# Minibinder mutations against a Hint domain-containing protein

The target is a Hint domain-containing protein from Pararhodobacter sp.

Target sequence: MSRSDFGGVAEGLIAGTLVATELGWQPVQDLRAGDRVVTFDNGMRKLTAVGISTLWTAQTSAPRSVWPVHIPKKALGNREVMSLLPNQTVLIESDQAEALFGDPFLMVSAGVLEGFNGITRVPPAREMTIVTLEFSRDEIVYANGTTLVHCPATQQQHVQGAQNIVTLGSHTAYQRLTYAQGRLLVASMQA

Starting minibinder sequence: MKKFKFSFKNFKYFSFAVFKELAEDEDNKELIEKLEKELEEFVKKNPEYKELLEAFIRLFKGI

Here is the predicted structure of the unmutated complex.
């Protein structure tokens, strides 16, 4: 992906993704600041901000590195087919994660999962709506079932002179695998 | 965040396992009824989780 394709870091949920909320499963694009979302680690937490942006691509010129990750039904505990941006962080549960890394829950970029359970890369739609869910701290939410996706803390900018300094909340409960470690995990999970 | 309460941490593993099973089976009415009963007993001992558990039941039924 070029530096300007998303206007920044490419975490966010593609519109149509269902997210677990206190009121049930809701499309991510319908969520608003103040809504209570069920989080994996911290119960119900209120969204502090919701960003909505449109990604425009020329499908034939988009480099494969930015192609969405296509996830068939049940491939990651999802009840419905879903797509994730390749840099979206997900939490993966497996016996192999515990055997290799000492924890059954590990963070990987979604792109690492290519080839697992039929997961593939597909060209982006010409227009994609991307929704970012932000909390007071990093949280993990349920997407379309048990697909666990990371959502960032709301960024606070500290303006010092002509620079903006972004302060990020951190969530360190889970090991984040490198791409190579993630590929090792995926290879292990494939019988 | 370093640690959750032991009971809350155990609950997230339990609830994740339940969601995983529900996502794989499409006819889950008996399982959901059993889980509602078990979760009601858990709420009696852990009332601070009442809203969360009610949300989980709605999610179980909507999956």
């Amino acid at each position: 992906m070029s530096r300007s394709d998303f206007g920044g870091v490419a975490e966010g949920l593609i519109a149509g993704t269902l997210v677990a909320t206190e009121l049930g499963w809701q499309p991510v694009q319908d969520l608003r600041a103040g809504d209570r979302v069920v989080t994996f680690d911290n119960g119900m937490r209120k969204l502090t901000a919701v960003g909505i942006s449109t990604l425009w691509t020329a499908q034939t010129s988009a480099p494969r590195s930015v192609w969405p990750v296509h996830i068939p039904k049940k491939a990651l505990g999802n009840r419905e087919v879903m797509s994730l941006l390749p840099n979206q962080t997900v939490l993966i549960e497996s016996d192999q994660a515990e055997a290799l890394f000492g924890d059954p829950f590990l963070m990987v970029s979604a792109g690492v999962l290519e080839g697992f359970n039929g997961i593939t890369r597909v060209p982006p739609a010409r227009e994609m709506t991307i929704v970012t869910l932000e909390f007071s701290r990093d949280e993990i939410v349920y997407a379309n079932g048990t697909t666990l996706v990371h959502c960032p803390a709301t960024q606070q900018q500290h303006v010092q002179g002509a620079q903006n300094i972004v302060t990020l909340g951190s969530h360190t409960a889970y090991q984040r695998l490198t791409y190579a470690q993630g590929r090792l995990l995926v290879a292990s999970m494939q019988a | 965040m370093k640690k959750f309460k032991f009971s809350f941490k155990n609950f997230k593993y339990f609830s994740f396992a339940v969601f995983k099973e529900l996502a794989e089976d499409e006819d889950n009415k008996e399982l959901i009824e059993k889980l509602e009963k078990e979760l009601e007993e858990f709420v009696k001992k852990n009332p601070e989780y009442k809203e969360l558990l009610e949300a989980f039941i709605r999610l179980f039924k909507g999956i």

All structures and binding outcomes described here are computed predictions, not measurements.

## Helix 3 and the N-terminal loop

L52F ranks worse than the starting design, which remains the reference, the design on which each variant is built and against which it is judged. In helix 3 of the binder, Leu52 rests against target Gly43. With phenylalanine there, the complex cannot be modelled reliably, so the new contacts are unknown. Glycine lets a neighbor come close to the target backbone, and a rigid aromatic ring may be too bulky for so close an approach.

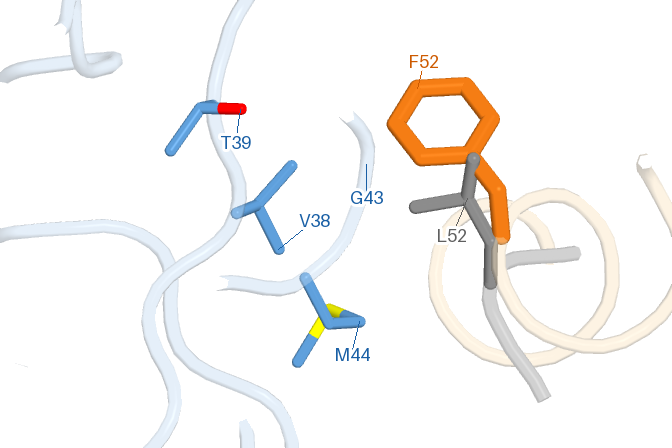
L52F near target Val38, Thr39, Gly43 and Met44, with the old side chain in gray, the new one in orange and target residues in blue. These views use one predicted model apiece and draw its polar contacts as dashes; the text goes by what most predictions agree on, which may be fewer bonds.

F4L is predicted to boost binding and becomes the reference. Position 4 lies in a loop near the binder's N-terminus, and neither phenylalanine nor leucine makes a stable contact with the target. Elsewhere, binder Lys20 gains a contact with target Thr146. The smaller side chain may subtly alter how the binder settles, but the contacts offer no direct explanation.

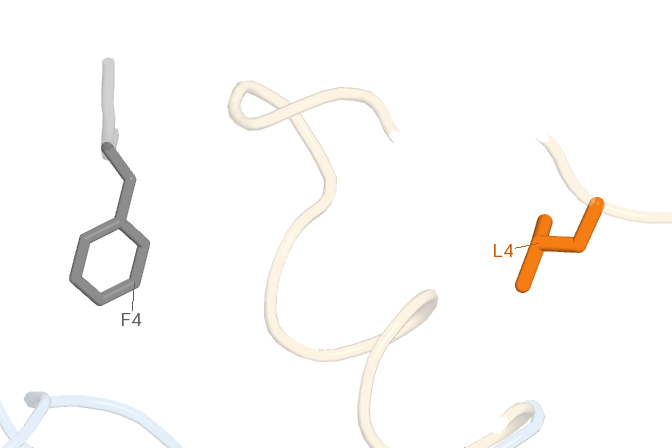
F4L, with the old binder superposed on the new pose and no target residue near enough to be drawn.

## Helix 1 along the target surface

With Y13R, predicted affinity decreases, and the mutation is dropped. Binder Tyr13, in helix 1, lies against target Phe105. Arginine still reaches that ring, also touches target Pro104 and forms a salt bridge with target Glu93. These additions bring no net benefit, which suggests that an aromatic partner suits Phe105 better than a flexible, charged chain does.

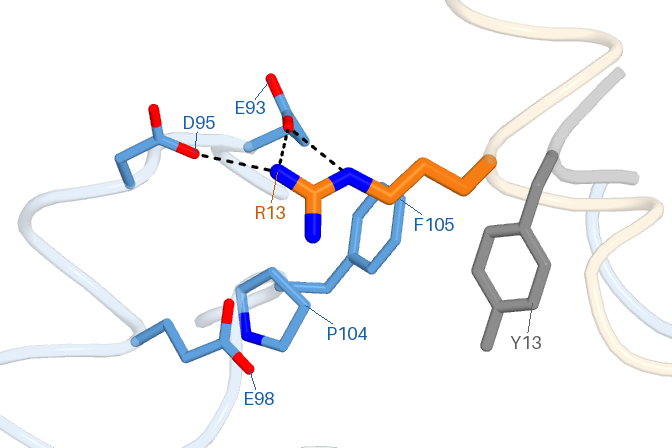
Y13R with target Glu93, Asp95, Glu98, Pro104 and Phe105.

A17R underperforms in silico and is not kept. Binder Ala17 has no lasting contact with the target, whereas arginine extends from helix 1 to form salt bridges with target Glu93 and Asp95. Meanwhile, binder Phe19 loses target Trp25 and Tyr142, which are instead contacted by binder Phe60 and Phe56, respectively. The binder's Ser15 also loses its hydrogen bond to Tyr142, and its Glu51 comes close to the like-charged target Glu22. The new salt bridges appear to come at the expense of the existing aromatic packing.

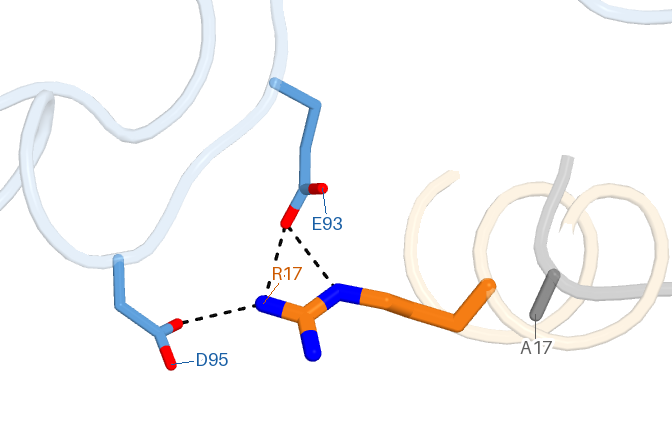
A17R with target Glu93 and Asp95.

For F19A, the predicted effect is negative, so the reference stands. Binder Phe19 projects from helix 1 onto target Trp25, Tyr142 and Thr146, while alanine only grazes Thr146. Binder Phe60 picks up target Trp25, Gly145 and Thr146, but helix 3 loses the contacts of Ala55 with target Glu22 and of Leu59 with target Val38. The Ser15 hydrogen bond disappears as well. A methyl group probably leaves too much of this aromatic patch uncovered for neighboring residues to compensate.

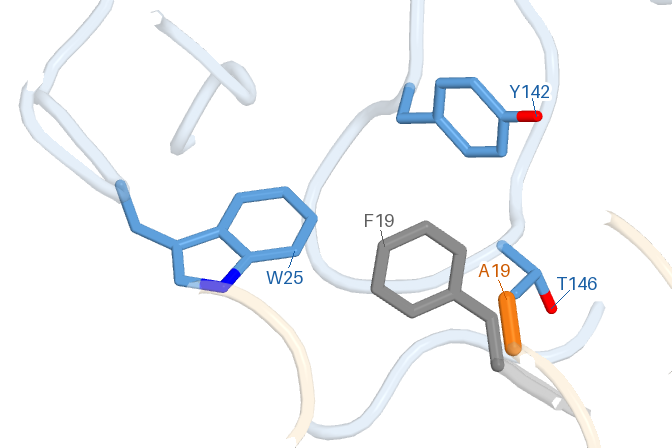
F19A with target Trp25, Tyr142 and Thr146.

## Helix 3 beside target Ala20 to Trp25

R58Q is predicted to diminish binding and is discarded. Binder Arg58, in helix 3, donates a hydrogen bond to the backbone of target Glu22. Glutamine can also donate hydrogen bonds, but it is shorter and uncharged, and this variant yields no dependable binding geometry. Arginine's reach, or its positive charge beside an acidic residue, may be what the site needs.

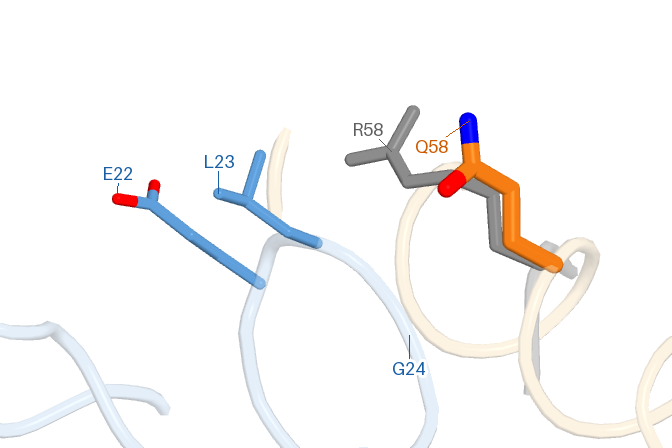
R58Q with target Glu22, Leu23 and Gly24.

L59I ranks worse, and leucine stays. Binder Leu59 nestles against target Ala20, Gly24, Trp25 and Val38, and makes a backbone hydrogen bond to Trp25. Isoleucine preserves all of this, and the only loss is the hydrogen bond between binder Ser15 and target Tyr142. The local contacts therefore do not explain the result. One possibility is that isoleucine, which branches next to the backbone, fits the helix and the hydrophobic site less comfortably.

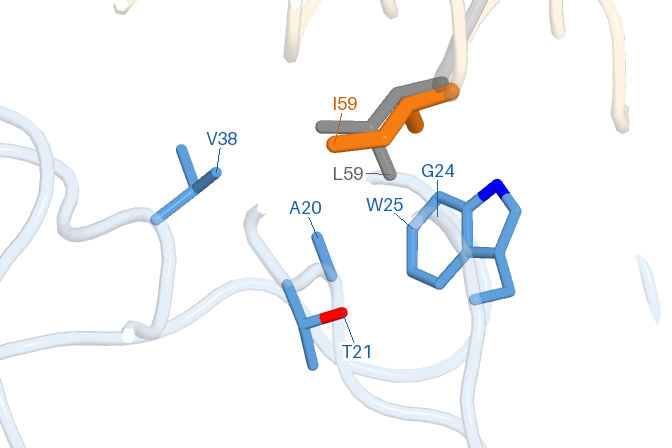
L59I with target Ala20, Thr21, Gly24, Trp25 and Val38.

Predicted affinity decreases sharply with A55K, which is set aside. Binder Ala55 sits on helix 3 directly against target Glu22. Although lysine could in principle pair with that glutamate, the variant cannot be placed on the target with any certainty. The likely difficulty is space, since a long, charged chain replaces a methyl group where the two proteins already meet.

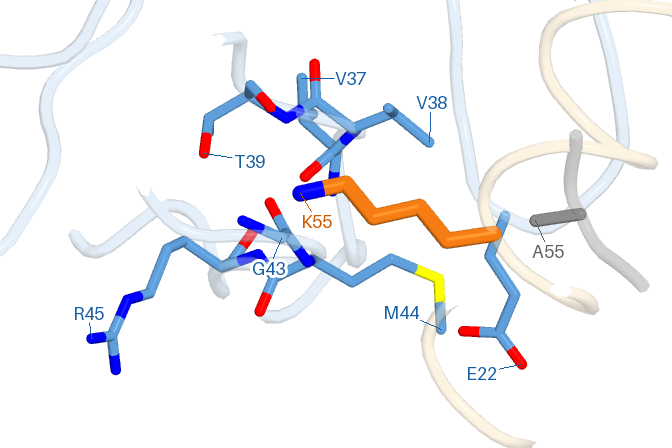
A55K, with the variant superposed on the earlier design's pose, among target residues including Glu22, Val38, Gly43 and Met44.

R58H underperforms by a wide margin in silico, leaving the F4L design as the reference. As with glutamine, no trustworthy model of the complex emerges, so the fate of the hydrogen bond from binder Arg58 to the target Glu22 backbone is unknown. Histidine is shorter, stiffer and mostly neutral, and presumably cannot reproduce arginine's combination of length and charge.

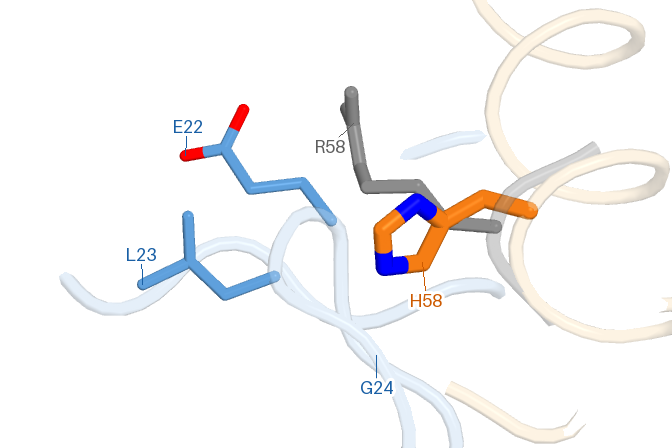
R58H with target Glu22, Leu23 and Gly24.

## Helix 1 from Ala17 to Ala23

The predicted effect of A23V is strongly positive, and F4L+A23V becomes the reference. Near the end of helix 1, binder Ala23 only brushes Lys74, Gly77 and Arg79 in a target loop. Valine makes firm contact with Gly77 and Arg79, plausibly because its extra methyl groups fill a gap against the loop. The hydrogen bond from binder Ser15 to target Tyr142 is lost here too, so its loss alone is a poor explanation for the earlier declines.

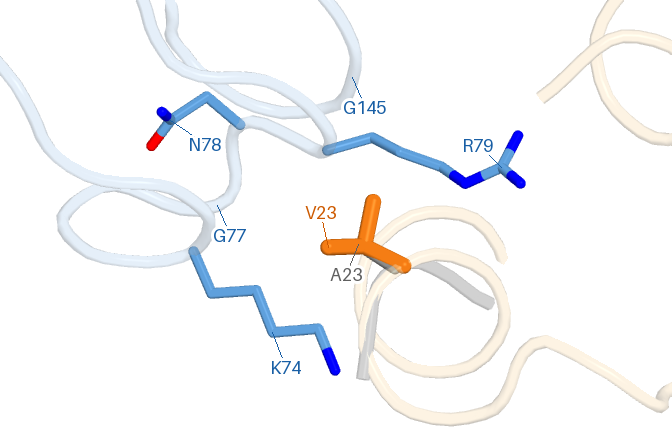
A23V with target Lys74, Gly77, Asn78, Arg79 and Gly145.

On this new reference, A17R is predicted to diminish binding substantially and is again rejected. Where alanine had no persistent partner, arginine lies against target Glu93 and forms salt bridges with it and with Asp95. Binder Glu24 gains a backbone hydrogen bond to target Lys74, and binder Phe56 and Phe60 once more reach target Tyr142 and Trp25. Binder Phe19, however, now loses target Trp25, Tyr142 and Thr146 altogether. In both backgrounds, engaging the acidic residues coincides with dislodging Phe19, which is the probable cost.

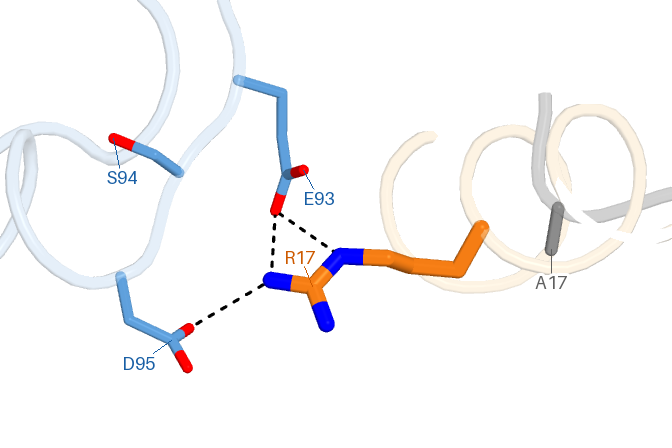
A17R with target Glu93, Ser94 and Asp95.

F19A ranks worse in the Val23 background as well, so phenylalanine is retained. The ring's contacts with target Trp25, Tyr142 and Thr146 again shrink to a faint touch on Thr146, and binder Phe56 and Phe60 take up Tyr142 and Trp25. Binder Ala55 loses target Glu22, while binder Glu51 approaches that like charge. Binder Ile63 gives up both target Trp25 and its backbone hydrogen bond to target Arg79. Phe19 thus seems to help position the binder's C-terminal region as well as covering its own patch.

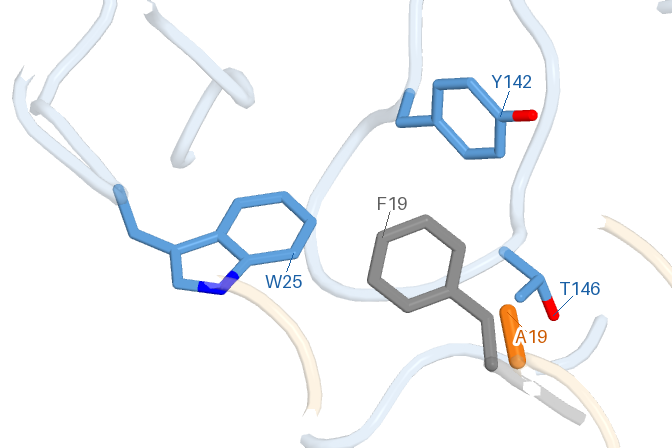
F19A with target Trp25, Tyr142 and Thr146.

## The C-terminal region at target Trp25

L59V causes a large decrease in predicted affinity and is not carried forward. At this helix 3 position, valine keeps leucine's contacts with target Ala20, Gly24 and Trp25, including the backbone hydrogen bond, but no longer reaches target Val38. Isoleucine did reach Val38 and still fell behind, so length is unlikely to be the whole story. Together, the variants suggest that the site prefers both leucine's size and its branching farther from the backbone.

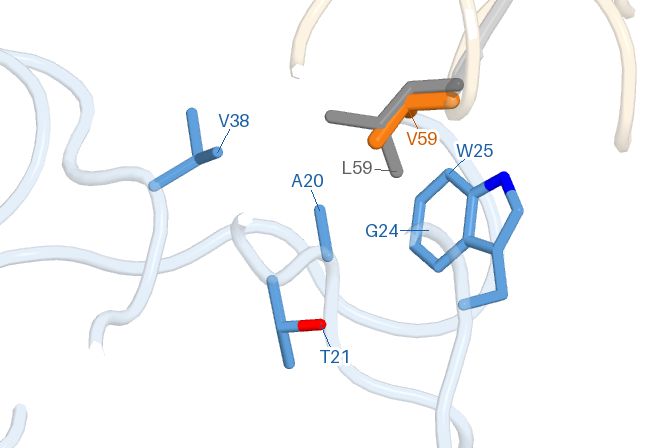
L59V with target Ala20, Thr21, Gly24, Trp25 and Val38.

I63L ranks about the same as the reference, which is left unchanged. Ile63, the binder's C-terminal residue, touches target Trp25 and Gly145 and forms a backbone hydrogen bond with target Arg79. Leucine loses Gly145 but keeps the rest. This loop position appears less sensitive to side-chain shape than position 59, where exchanging the same two amino acids carried a penalty.

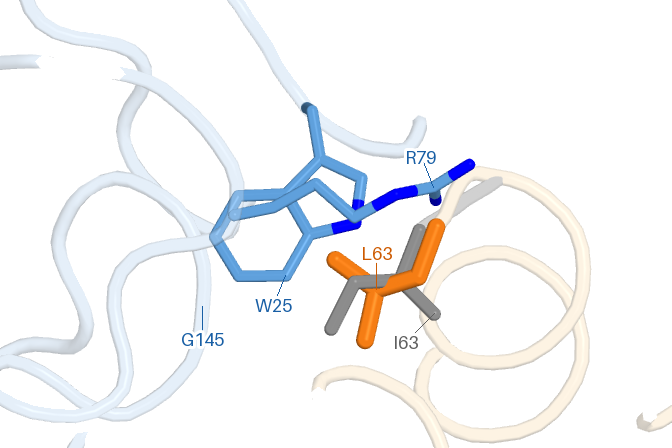
I63L with target Trp25, Arg79 and Gly145.

## The loop after helix 1

D25F outperforms the reference in silico, and F4L+A23V+D25F takes its place. Binder Asp25 has no consistent target contact, and phenylalanine only skims target Arg79. Its neighbors change more, as binder Leu22 and Glu24 gain backbone hydrogen bonds to target Arg79 and Lys74, respectively. The benefit may be indirect, with the end of helix 1 settling more closely against the target loop. Binder Glu51 also moves near target Glu22, so this like-charge pairing can evidently be tolerated in the model.

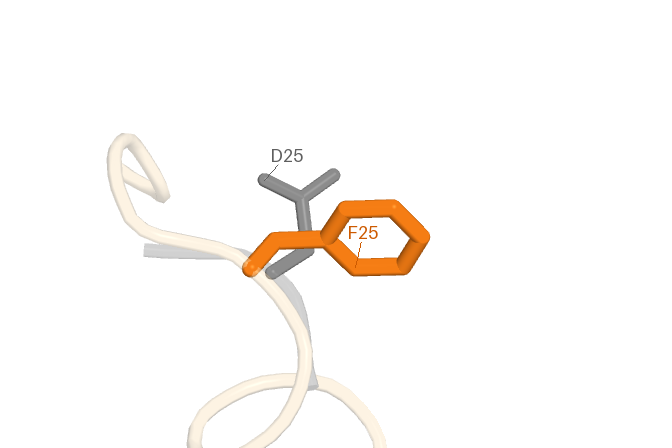
D25F, with no target residue near enough to be drawn.

## Contacts at target Glu22 and Phe105

R58Y is predicted to diminish binding greatly and is not adopted. Tyrosine replaces arginine's hydrogen bond to the target Glu22 backbone with packing against Glu22 and Met44, and the binder shifts on the target. In helix 3, Glu51 gains a salt bridge with target Arg45, and Ala55 meets target Gly43 and Met44. Across the interface, binder Val23 leaves target Gly77, while binder Leu22 and Glu26 lose their hydrogen bond and salt bridge, respectively, to target Arg79. The ring seems to win local contacts by drawing the binder away from that loop.

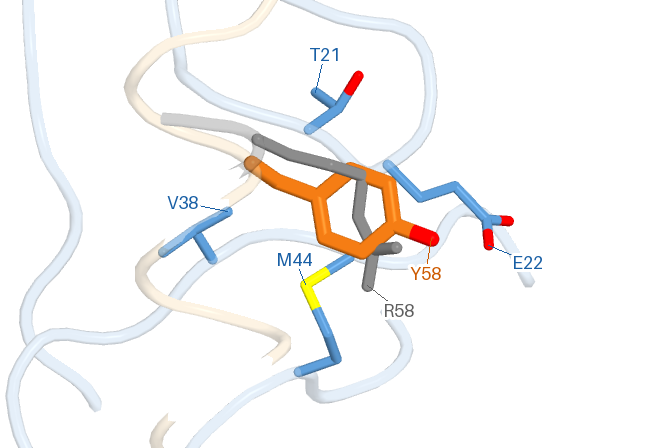
R58Y, with the old binder superposed on the new pose, beside target Thr21, Glu22, Val38 and Met44.

The predicted effect of Y13R on this reference is strongly negative, and tyrosine is kept. Binder Tyr13 contacts target Phe105 as before, but this time the arginine variant has no well-defined bound position. Its contacts cannot be read, although both results at this site are consistent with a preference for an aromatic ring against Phe105.

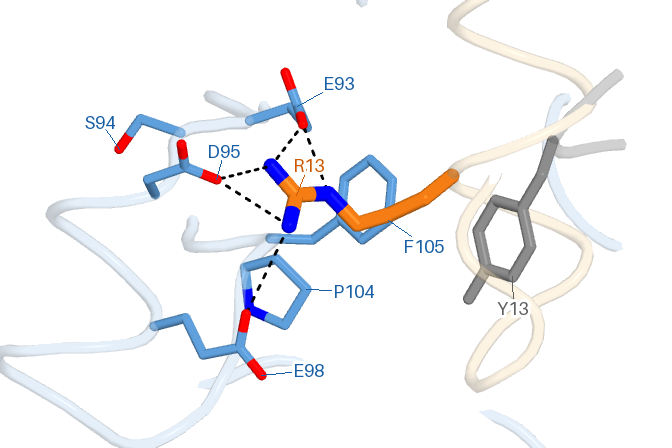
Y13R among target residues including Glu93, Asp95, Pro104 and Phe105.

R58H also ranks far worse here, so the reference does not change. Histidine retains arginine's hydrogen bond to the target Glu22 backbone and lies against Glu22 and Met44, yet the binder moves much as it does with tyrosine. Binder Glu51 pairs with target Arg45, and binder Ala55 reaches target Gly43 and Met44. Binder Val23 loses target Gly77, and the backbone hydrogen bonds from binder Leu22 and Glu24 to target Arg79 and Lys74 break. The Glu22 hydrogen bond is therefore insufficient by itself. Arginine's length may allow it to form while helix 1 stays seated.

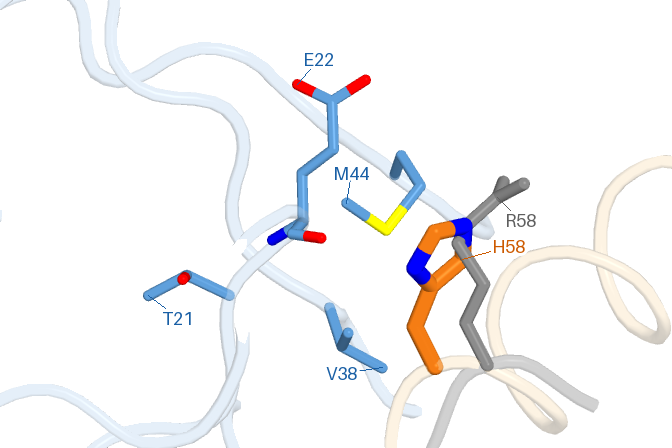
R58H, with the old binder superposed on the new pose, beside target Thr21, Glu22, Val38 and Met44.

## The interface as a whole

The best design overall is F4L+A23V+D25F. It ranks far better than the starting design, and its interface is predicted with confidence.

Final minibinder sequence: MKKLKFSFKNFKYFSFAVFKELVEFEDNKELIEKLEKELEEFVKKNPEYKELLEAFIRLFKGI

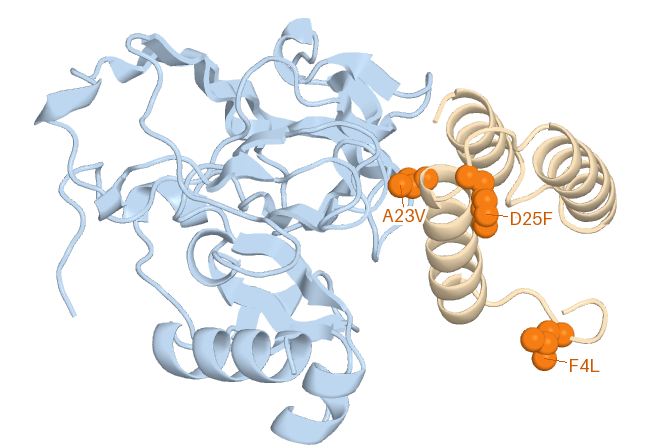
The final complex, with the target in pale blue, the binder in pale orange and the side chains that differ from the start as orange spheres.

The predictions favor an aromatic face on helix 1, with binder Tyr13 against target Phe105 and binder Phe19 over target Trp25, Tyr142 and Thr146. At the end of that helix, they favor valine over alanine at position 23, against target Gly77 and Arg79. Leu4 and Phe25 also help, apparently indirectly.

Several other binder residues contribute to the modelled interface but were not varied. Phe8 covers target Phe40 to Gly43, Phe16 contacts target Phe40, Glu93, Phe105, Thr146 and Leu148, and Phe56 meets target Val38. Binder Lys12, Lys20, Glu26 and Glu51 form salt bridges with target Asp41, Glu93, Arg79 and Arg36, respectively.

On helix 3, the predictions favor leucine at 52 against target Gly43, a small side chain at 55 against target Glu22, arginine at 58 reaching the Glu22 backbone, and leucine at 59 between target Ala20, Trp25 and Val38. Position 63 accepts isoleucine or leucine.

They disfavor larger side chains at the close contacts of 52 and 55, removal of the ring at 19, glutamine or a ring at 58, and β-branched residues at 59. Arginine at 13 or 17 is also disfavored, even when it forms new salt bridges. For this target, the modelled gains come from filling a small gap and from changes outside the main contacts, with the existing aromatic packing left in place.